The target is a cupin domain-containing protein from Haloferacales.

Target sequence: MSDTGDPEAVVKRADAVASEPVDAAEGLSKAVLLDESDGAPNFAMRRFELAAGAEVPRHTNAVEHEQYVLSGEYVVGIGDEEHRVSPGDALLIPAGVEHWYRNAGDEPGAFICAVPNGDDTIELVE

Starting minibinder: QNYNYTFEEGRALYERVRKKAPYSEAKIVLAILKDLRRKKGGLLSKKQREELEAMIKRVQMIVDLAGP

Structure prediction before any mutation:
């Protein structure tokens, strides 16, 4: 039934997708807002929430990430540069480029992350 | 049929994914390490249990960073 080939609009209300703790990174949680299961064949849209002072360790992804800051203040390492970003800022993390994040504020923050579908490859950088 | 991994086999699988892994592989190794903890955690030494928890935490991070 749902696989008829006809595109269907999907609208999810703000409280429809709960964020779930990401146990490997203290203070990080993730909500998958839209992805292939909703009929989005090319990209997944996720929301990440990061507690004050929490960090995402240095790593690379085989695919690019496009990100948009909803709230909070972050320091983001991209390659050999550091960037302080605020709500309304957009970031491109190119495929293969080392990056890390830190919530530099004293309140929880959140950002949107769009990523191509597919079996990504992660490299953690020591 | 489920295979019962030894601690050393779990560590070897972990070493293959601990720095760089596709999401699909990291998920498999994570499941194996969690199964090892469940089935054999009480039989491991304190050092082995601490290592296993650290391995699970690291592979979980990879899965979380790579997944949709």
């Amino acid at each position: 039934m749902s696989d008829t080939g006809d595109p269907e609009a999907v609208v999810k209300r703000a409280d429809a997708v709960a964020s779930e703790p990401v146990d490997a990174a203290e203070g990080l949680s993730k909500a998958v807002l839209l992805d292939e299961s909703d009929g989005a064949p090319n990209f997944a849209m996720r929301r990440f929430e990061l507690a004050a002072g929490a960090e995402v360790p240095r790593h690379t992804n085989a695919v690019e990430h496009e990100q948009y800051v909803l709230s909070g203040e972050y320091v983001v390492g991209i390659g050999d540069e550091e960037h302080r970003v605020s709500p309304g800022d957009a970031l491109l993390i190119p495929a293969g480029v080392e990056h890390w994040y830190r919530n530099a504020g004293d309140e929880p923050g959140a950002f949107i992350c769009a990523v191509p579908n597919g079996d990504d490859t992660i490299e953690l950088v020591e | 049929q489920n295979y019962n991994y030894t601690f050393e086999e779990g560590r070897a699988l972990y070493e293959r994914v601990r720095k760089k892994a596709p999401y699909s592989e990291a998920k498999i190794v994570l499941a194996i390490l969690k199964d090892l903890r469940r089935k054999k955690g009480g039989l491991l030494s304190k050092k082995q249990r601490e290592e296993l928890e650290a391995m699970i935490k690291r592979v979980q991070m990879i899965v979380d960073l790579a997944g949709p």

Nothing here was measured: the structures and outcomes alike are computed predictions.

## Mutant 1: Q60R

The binder's Gln60, in helix 3, has no steady contact with the target. If Q60R were made, predicted binding would be about the same. The arginine rests against the target's Asp23, apparently to little benefit, and the starting design remains the parent.

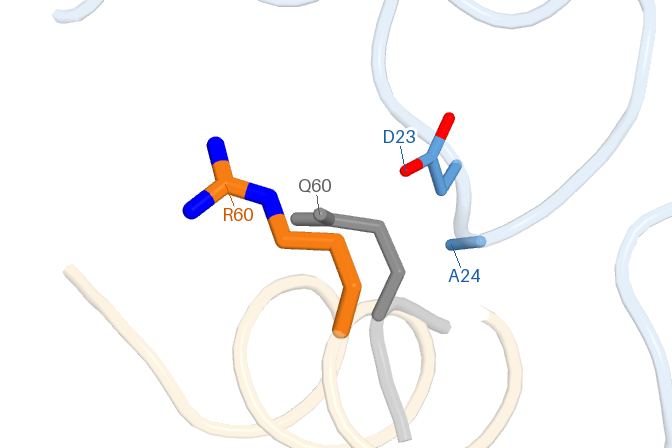
Q60R beside target Asp23 and Ala24, with the old side chain gray, the new one orange and target residues blue. Dashes in these pictures mark polar contacts in a single prediction; the description keeps to bonds found in a majority of the models.

## Mutant 2: P68M

Pro68 ends the binder's tail, its backbone hydrogen-bonded to the target's Lys30. If P68M is introduced, binding is predicted to improve greatly, and this mutant becomes the parent. The methionine nestles among target Leu28, Phe48, Val56 and Tyr101, while its backbone bonds to His99 and Tyr101. Burying a nonpolar side chain in this largely hydrophobic pocket probably explains the gain.

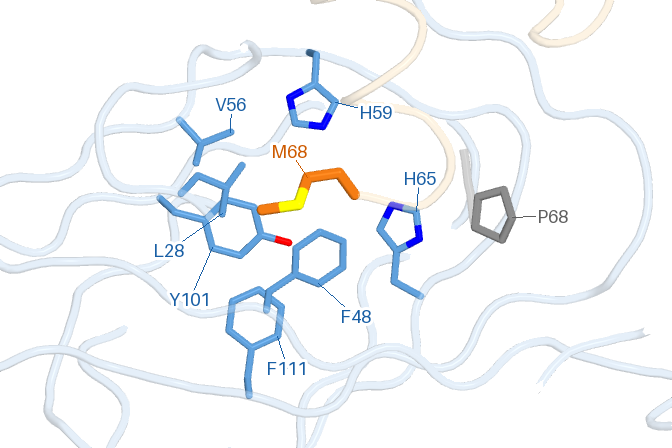
P68M among target Leu28, Phe48, Val56 and Tyr101, with the old binder overlaid on the new pose.

## Mutant 3: A66L

Ala66, also in the binder's tail, touches the target's Ile122. When introduced, A66L impairs predicted binding. The leucine leaves Ile122 for target Asp120, and its backbone bonds to Arg46. A bulky side chain may not fit where alanine sits.

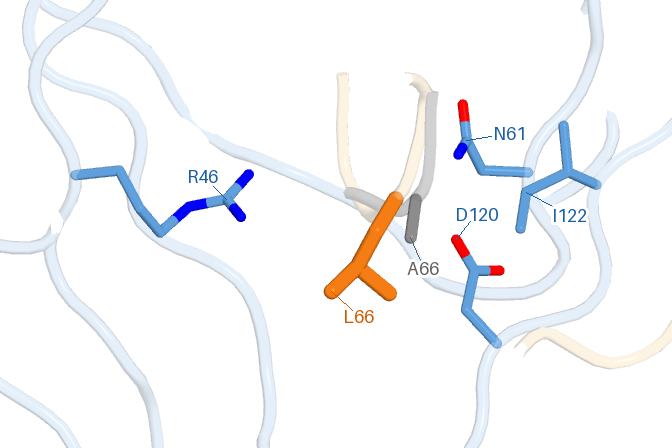
A66L with target Arg46, Asn61, Asp120 and Ile122.

## Mutant 4: A21M/L65Y

The binder's strand residue Ala21 pairs backbones with target Ile122. Its Leu65, in helix 3, touches target Ala24, His59 and Ile122. With A21M/L65Y, the binder is expected to rank far below the parent. No reliable bound structure emerges, so contacts cannot say which substitution is responsible.

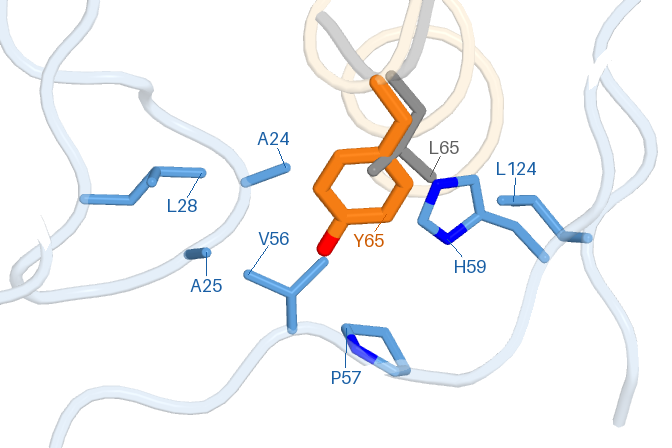
L65Y with target Ala24, Pro57, His59 and Leu124.

## Mutant 5: S24R/M68I

Ser24, in the binder's helix 2, hydrogen-bonds to target Asp119, while the binder's Met68 fills the pocket. Compared with the parent, S24R/M68I shows a gain in predicted affinity, and both substitutions carry forward.

The arginine forms a salt bridge with Asp119. The isoleucine sits against target Leu28, Phe48, Tyr101 and Phe111, with backbone bonds to His59, His65 and His99. Charge pairing, pocket fit or both could be helping.

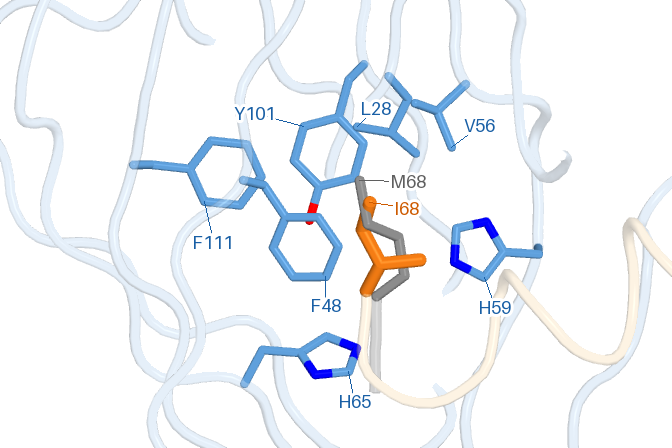
M68I among target Leu28, Phe48, Tyr101 and Phe111.

## Mutant 6: Q60R/I62M/A66S

In the parent's helix 3, Gln60 now touches target Asp23, and Ile62 meets target Ile122 and Leu124. The tail's Ala66 also leans on Ile122. The computed outcome for Q60R/I62M/A66S is a gain, making this the new parent.

The arginine adds a salt bridge to Asp23, and the methionine keeps only Ile122. The serine retains Ile122 while hydrogen-bonding to target Asp120. The new polar contacts plausibly help, though no single substitution can take credit, and Q60R alone is neutral in the starting design.

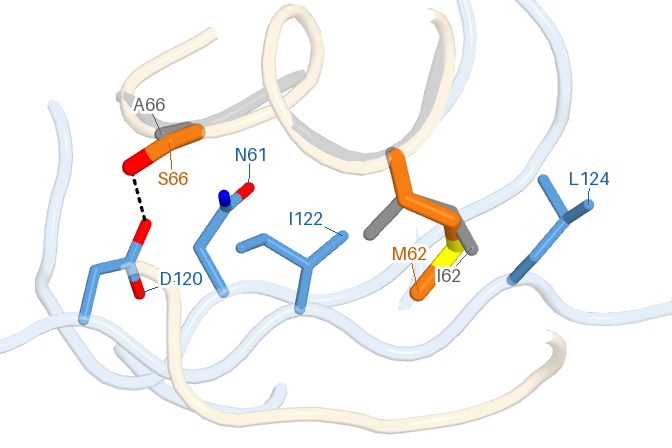
A66S and I62M with target Asn61, Asp120, Ile122 and Leu124.

## Mutant 7: K19M/D64Q

The binder's loop residue Lys19 pairs backbones with target Leu124. Its Asp64, in helix 3, lies against target Val22, Ala24 and the similarly charged Asp23. If K19M/D64Q were made, modelled binding would be compromised.

The methionine adds packing against target Leu124 and Glu126, and the glutamine removes the like-charge pairing. Both look helpful, so the loss is hard to explain, although binder Leu65 does slip off target Ile122.

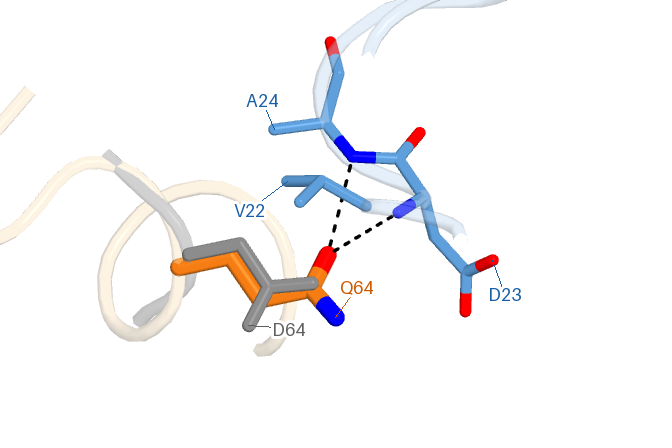
D64Q beside target Val22, Asp23 and Ala24.

## Mutant 8: M62H/G67Y

The binder's Met62 touches target Ile122, and its tail residue Gly67 makes backbone bonds to target Arg46 and Asp120. If M62H/G67Y is introduced, binding is expected to weaken sharply.

The histidine bonds to the backbone of Ile122 and touches target Leu124. The tyrosine keeps glycine's bonds and presses against target Val63, Val115, Asp119 and Asp120, while several packing contacts elsewhere disappear. The ring may crowd the tail, or histidine may suit its nonpolar surroundings poorly.

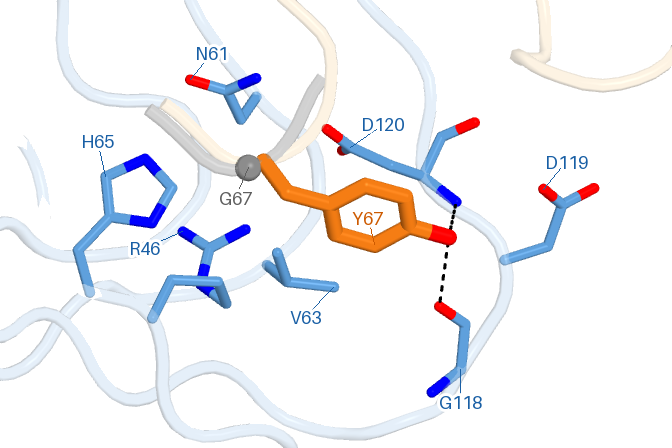
G67Y with target Arg46, Val63, Asp119 and Asp120.

## Mutant 9: L65N

The parent's Leu65 sits among target Ala24, Pro57, His59 and Ile122. On its own, L65N severely impairs predicted binding. Asparagine gains a hydrogen bond to His59 and reaches target Leu124, but loses Pro57 and Ile122. The new bond apparently cannot replace leucine's hydrophobic packing.

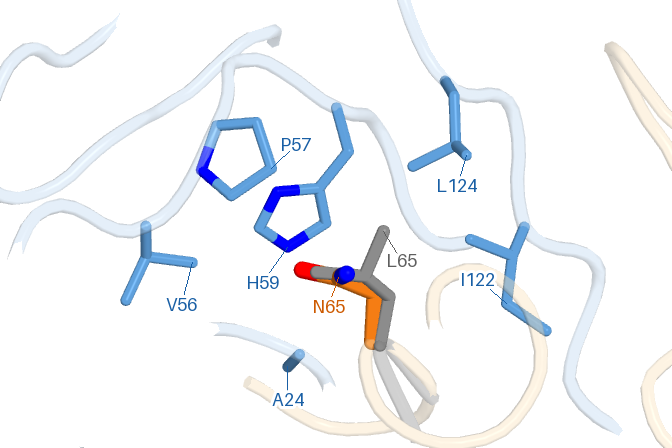
L65N among target Ala24, Pro57, His59, Ile122 and Leu124.

## Mutant 10: S66A/I68M

In the binder's tail, Ser66 bonds to target Asp120 and Ile68 occupies the pocket. With S66A/I68M, which restores earlier residues, the binder is predicted to rank below the parent.

Alanine cannot make the hydroxyl's bond. Methionine still fills the pocket, but trades backbone bonds to target His59 and His65 for bonding to Tyr101. Either change could account for the drop.

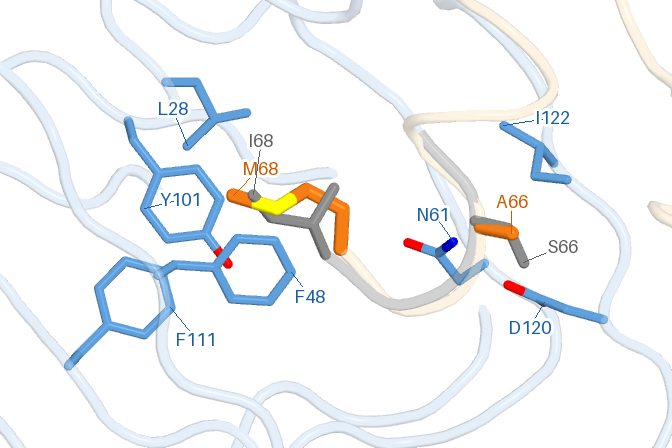
I68M and S66A with target Leu28, Phe48, Tyr101, Asp120 and Ile122.

## Mutant 11: R58Y/I68R

Arg58, in the binder's helix 3, forms a salt bridge with target Glu126, while binder Ile68 touches target Leu28, Phe48 and Tyr101. Compared with the parent, R58Y/I68R shows a large loss of computed affinity. The complex cannot be modelled with confidence, so any reason is tentative: the mutant removes a salt-bridging residue and offers a charge to a hydrophobic pocket.

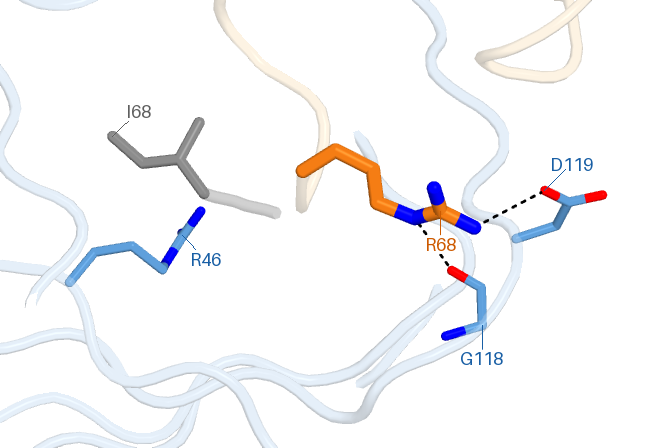
I68R with target Arg46, Gly118 and Asp119, the old binder overlaid on the new pose.

## Mutant 12: Y23K/I68Q

Tyr23, in the binder's helix 2, pairs backbones with target Asp120 and lies against it and Ile122. Binder Ile68 holds the pocket. The predicted outcome for Y23K/I68Q is a heavy loss relative to the parent.

The lysine keeps Asp120 but loses Ile122. The glutamine leaves the pocket altogether, bonding instead to target Lys30, Arg46 and Gly118. Lost hydrophobic contact at either position is a likely cause.

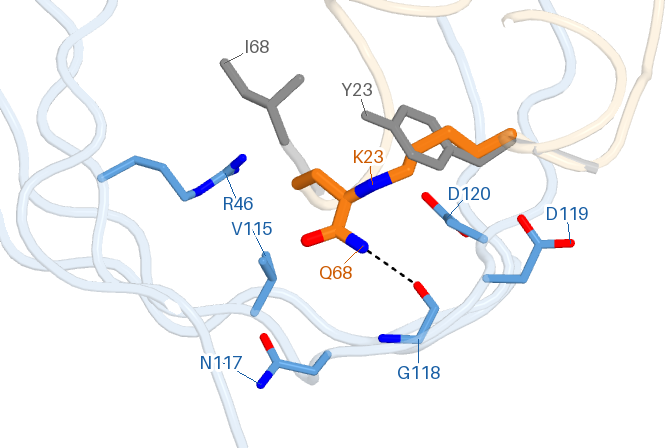
I68Q and Y23K with target Arg46, Gly118 and Asp120, the old binder overlaid on the new pose.

## Mutant 13: R58F/D64V/L65V

Along the binder's helix 3, Arg58 pairs with target Glu126, Asp64 bonds to the backbone of target Asp23, and Leu65 touches target Ala24, Pro57, His59 and Ile122. If R58F/D64V/L65V were made, predicted binding would suffer badly.

The phenylalanine meets target Leu124, but the salt bridge and the Asp23 bond vanish. Binder Val65 trades Ala24 and Ile122 for target Val56 and Leu124, and binder Lys19 loses its backbone pairing. The damage may be cumulative.

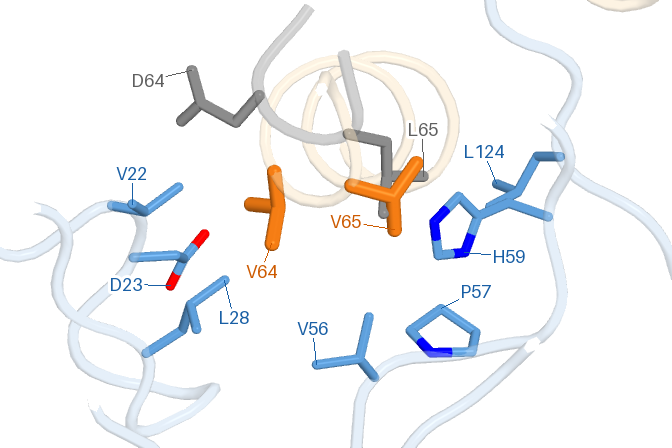
L65V and D64V with target Val22, Asp23, Val56, His59 and Leu124.

## Mutant 14: A21I/R60Q

The binder's Ala21 pairs backbones with target Ile122, and its Arg60 forms a salt bridge with target Asp23. If A21I/R60Q is introduced, binding is predicted to weaken.

The isoleucine keeps the pairing without adding contacts, and the glutamine touches Asp23 without a charge to offer. Binder Met62 also loses Ile122. The missing salt bridge may matter, but so may the extra bulk on the strand.

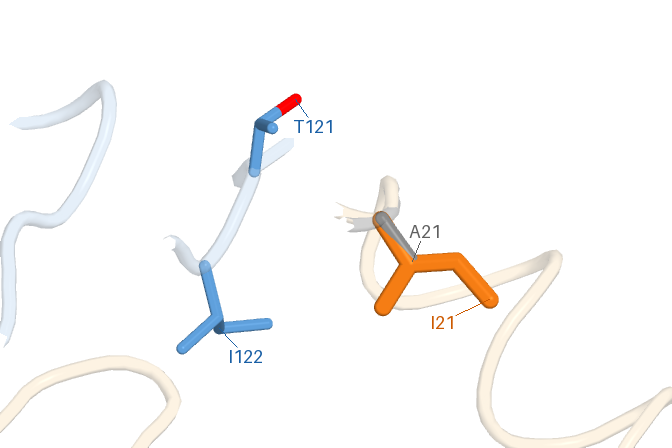
A21I beside target Thr121 and Ile122.

## Mutant 15: Y23H

The parent's Tyr23 rests against target Asp120 and Ile122. Introduced alone, Y23H greatly impairs modelled binding. Histidine keeps the same partners, and binder Arg24 even gains a backbone bond to target Asp119, so the contacts do not explain the result. Perhaps tyrosine's larger ring covers this surface better.

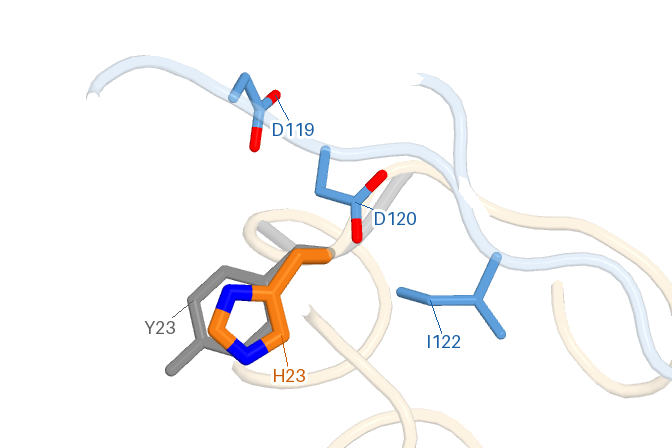
Y23H beside target Asp119, Asp120 and Ile122.

## Mutant 16: R18K/Y23H/L43E

The binder's Arg18, in a loop, and Leu43, in helix 2, make no lasting target contact, while its Tyr23 touches target Asp120 and Ile122. With R18K/Y23H/L43E, the binder is expected to rank below the parent.

Histidine again keeps tyrosine's partners, and neither other new residue engages the target. Y23H probably drives the loss, though the contacts do not show why it is milder here.

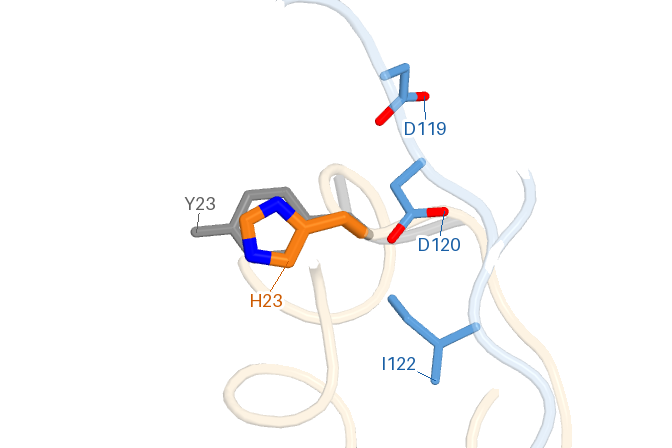
Y23H in the triple mutant, with target Asp119, Asp120 and Ile122.

## What this target wants

The best design is mutant 6, which carries S24R/Q60R/I62M/A66S/P68I relative to the start and is predicted to bind far better than it.

Final sequence: QNYNYTFEEGRALYERVRKKAPYREAKIVLAILKDLRRKKGGLLSKKQREELEAMIKRVRMMVDLSGI

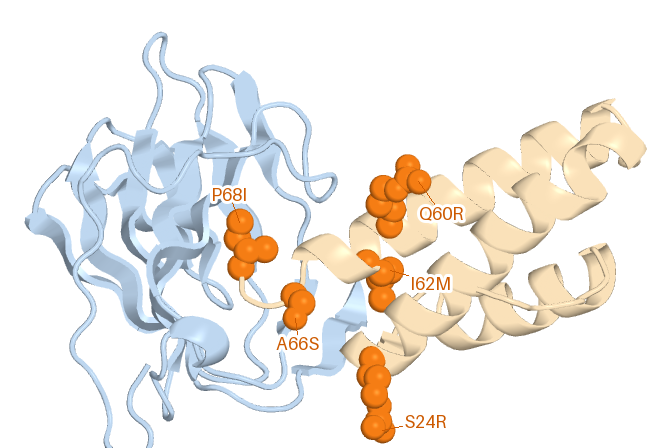
The final complex, with the target pale blue, the binder pale orange and side chains changed from the start as orange spheres.

The predictions most clearly favor a hydrophobic residue at binder position 68, reaching the pocket formed by target Leu28, Phe48 and Tyr101. Methionine and isoleucine both fit. They also favor keeping the binder's Leu65 and Tyr23, each of which touches target Ile122 and is costly to replace in the single substitutions tried. Binder positions 19, 21 and 23 add backbone pairing along the target's strand from Asp120 to Leu124.

With less certainty, since the evidence comes mostly from combined substitutions, they favor small residues in the binder's tail, Ser66 and Gly67, and arginines at 24, 58 and 60 near target Asp119, Glu126 and Asp23, respectively.

They argue against bulk at binder positions 66 and 67, polar or charged side chains at 65 and 68, and histidine at 23. On this surface, extra hydrogen bonds seem to help when the hydrophobic anchors stay in place, but do not make up for losing them.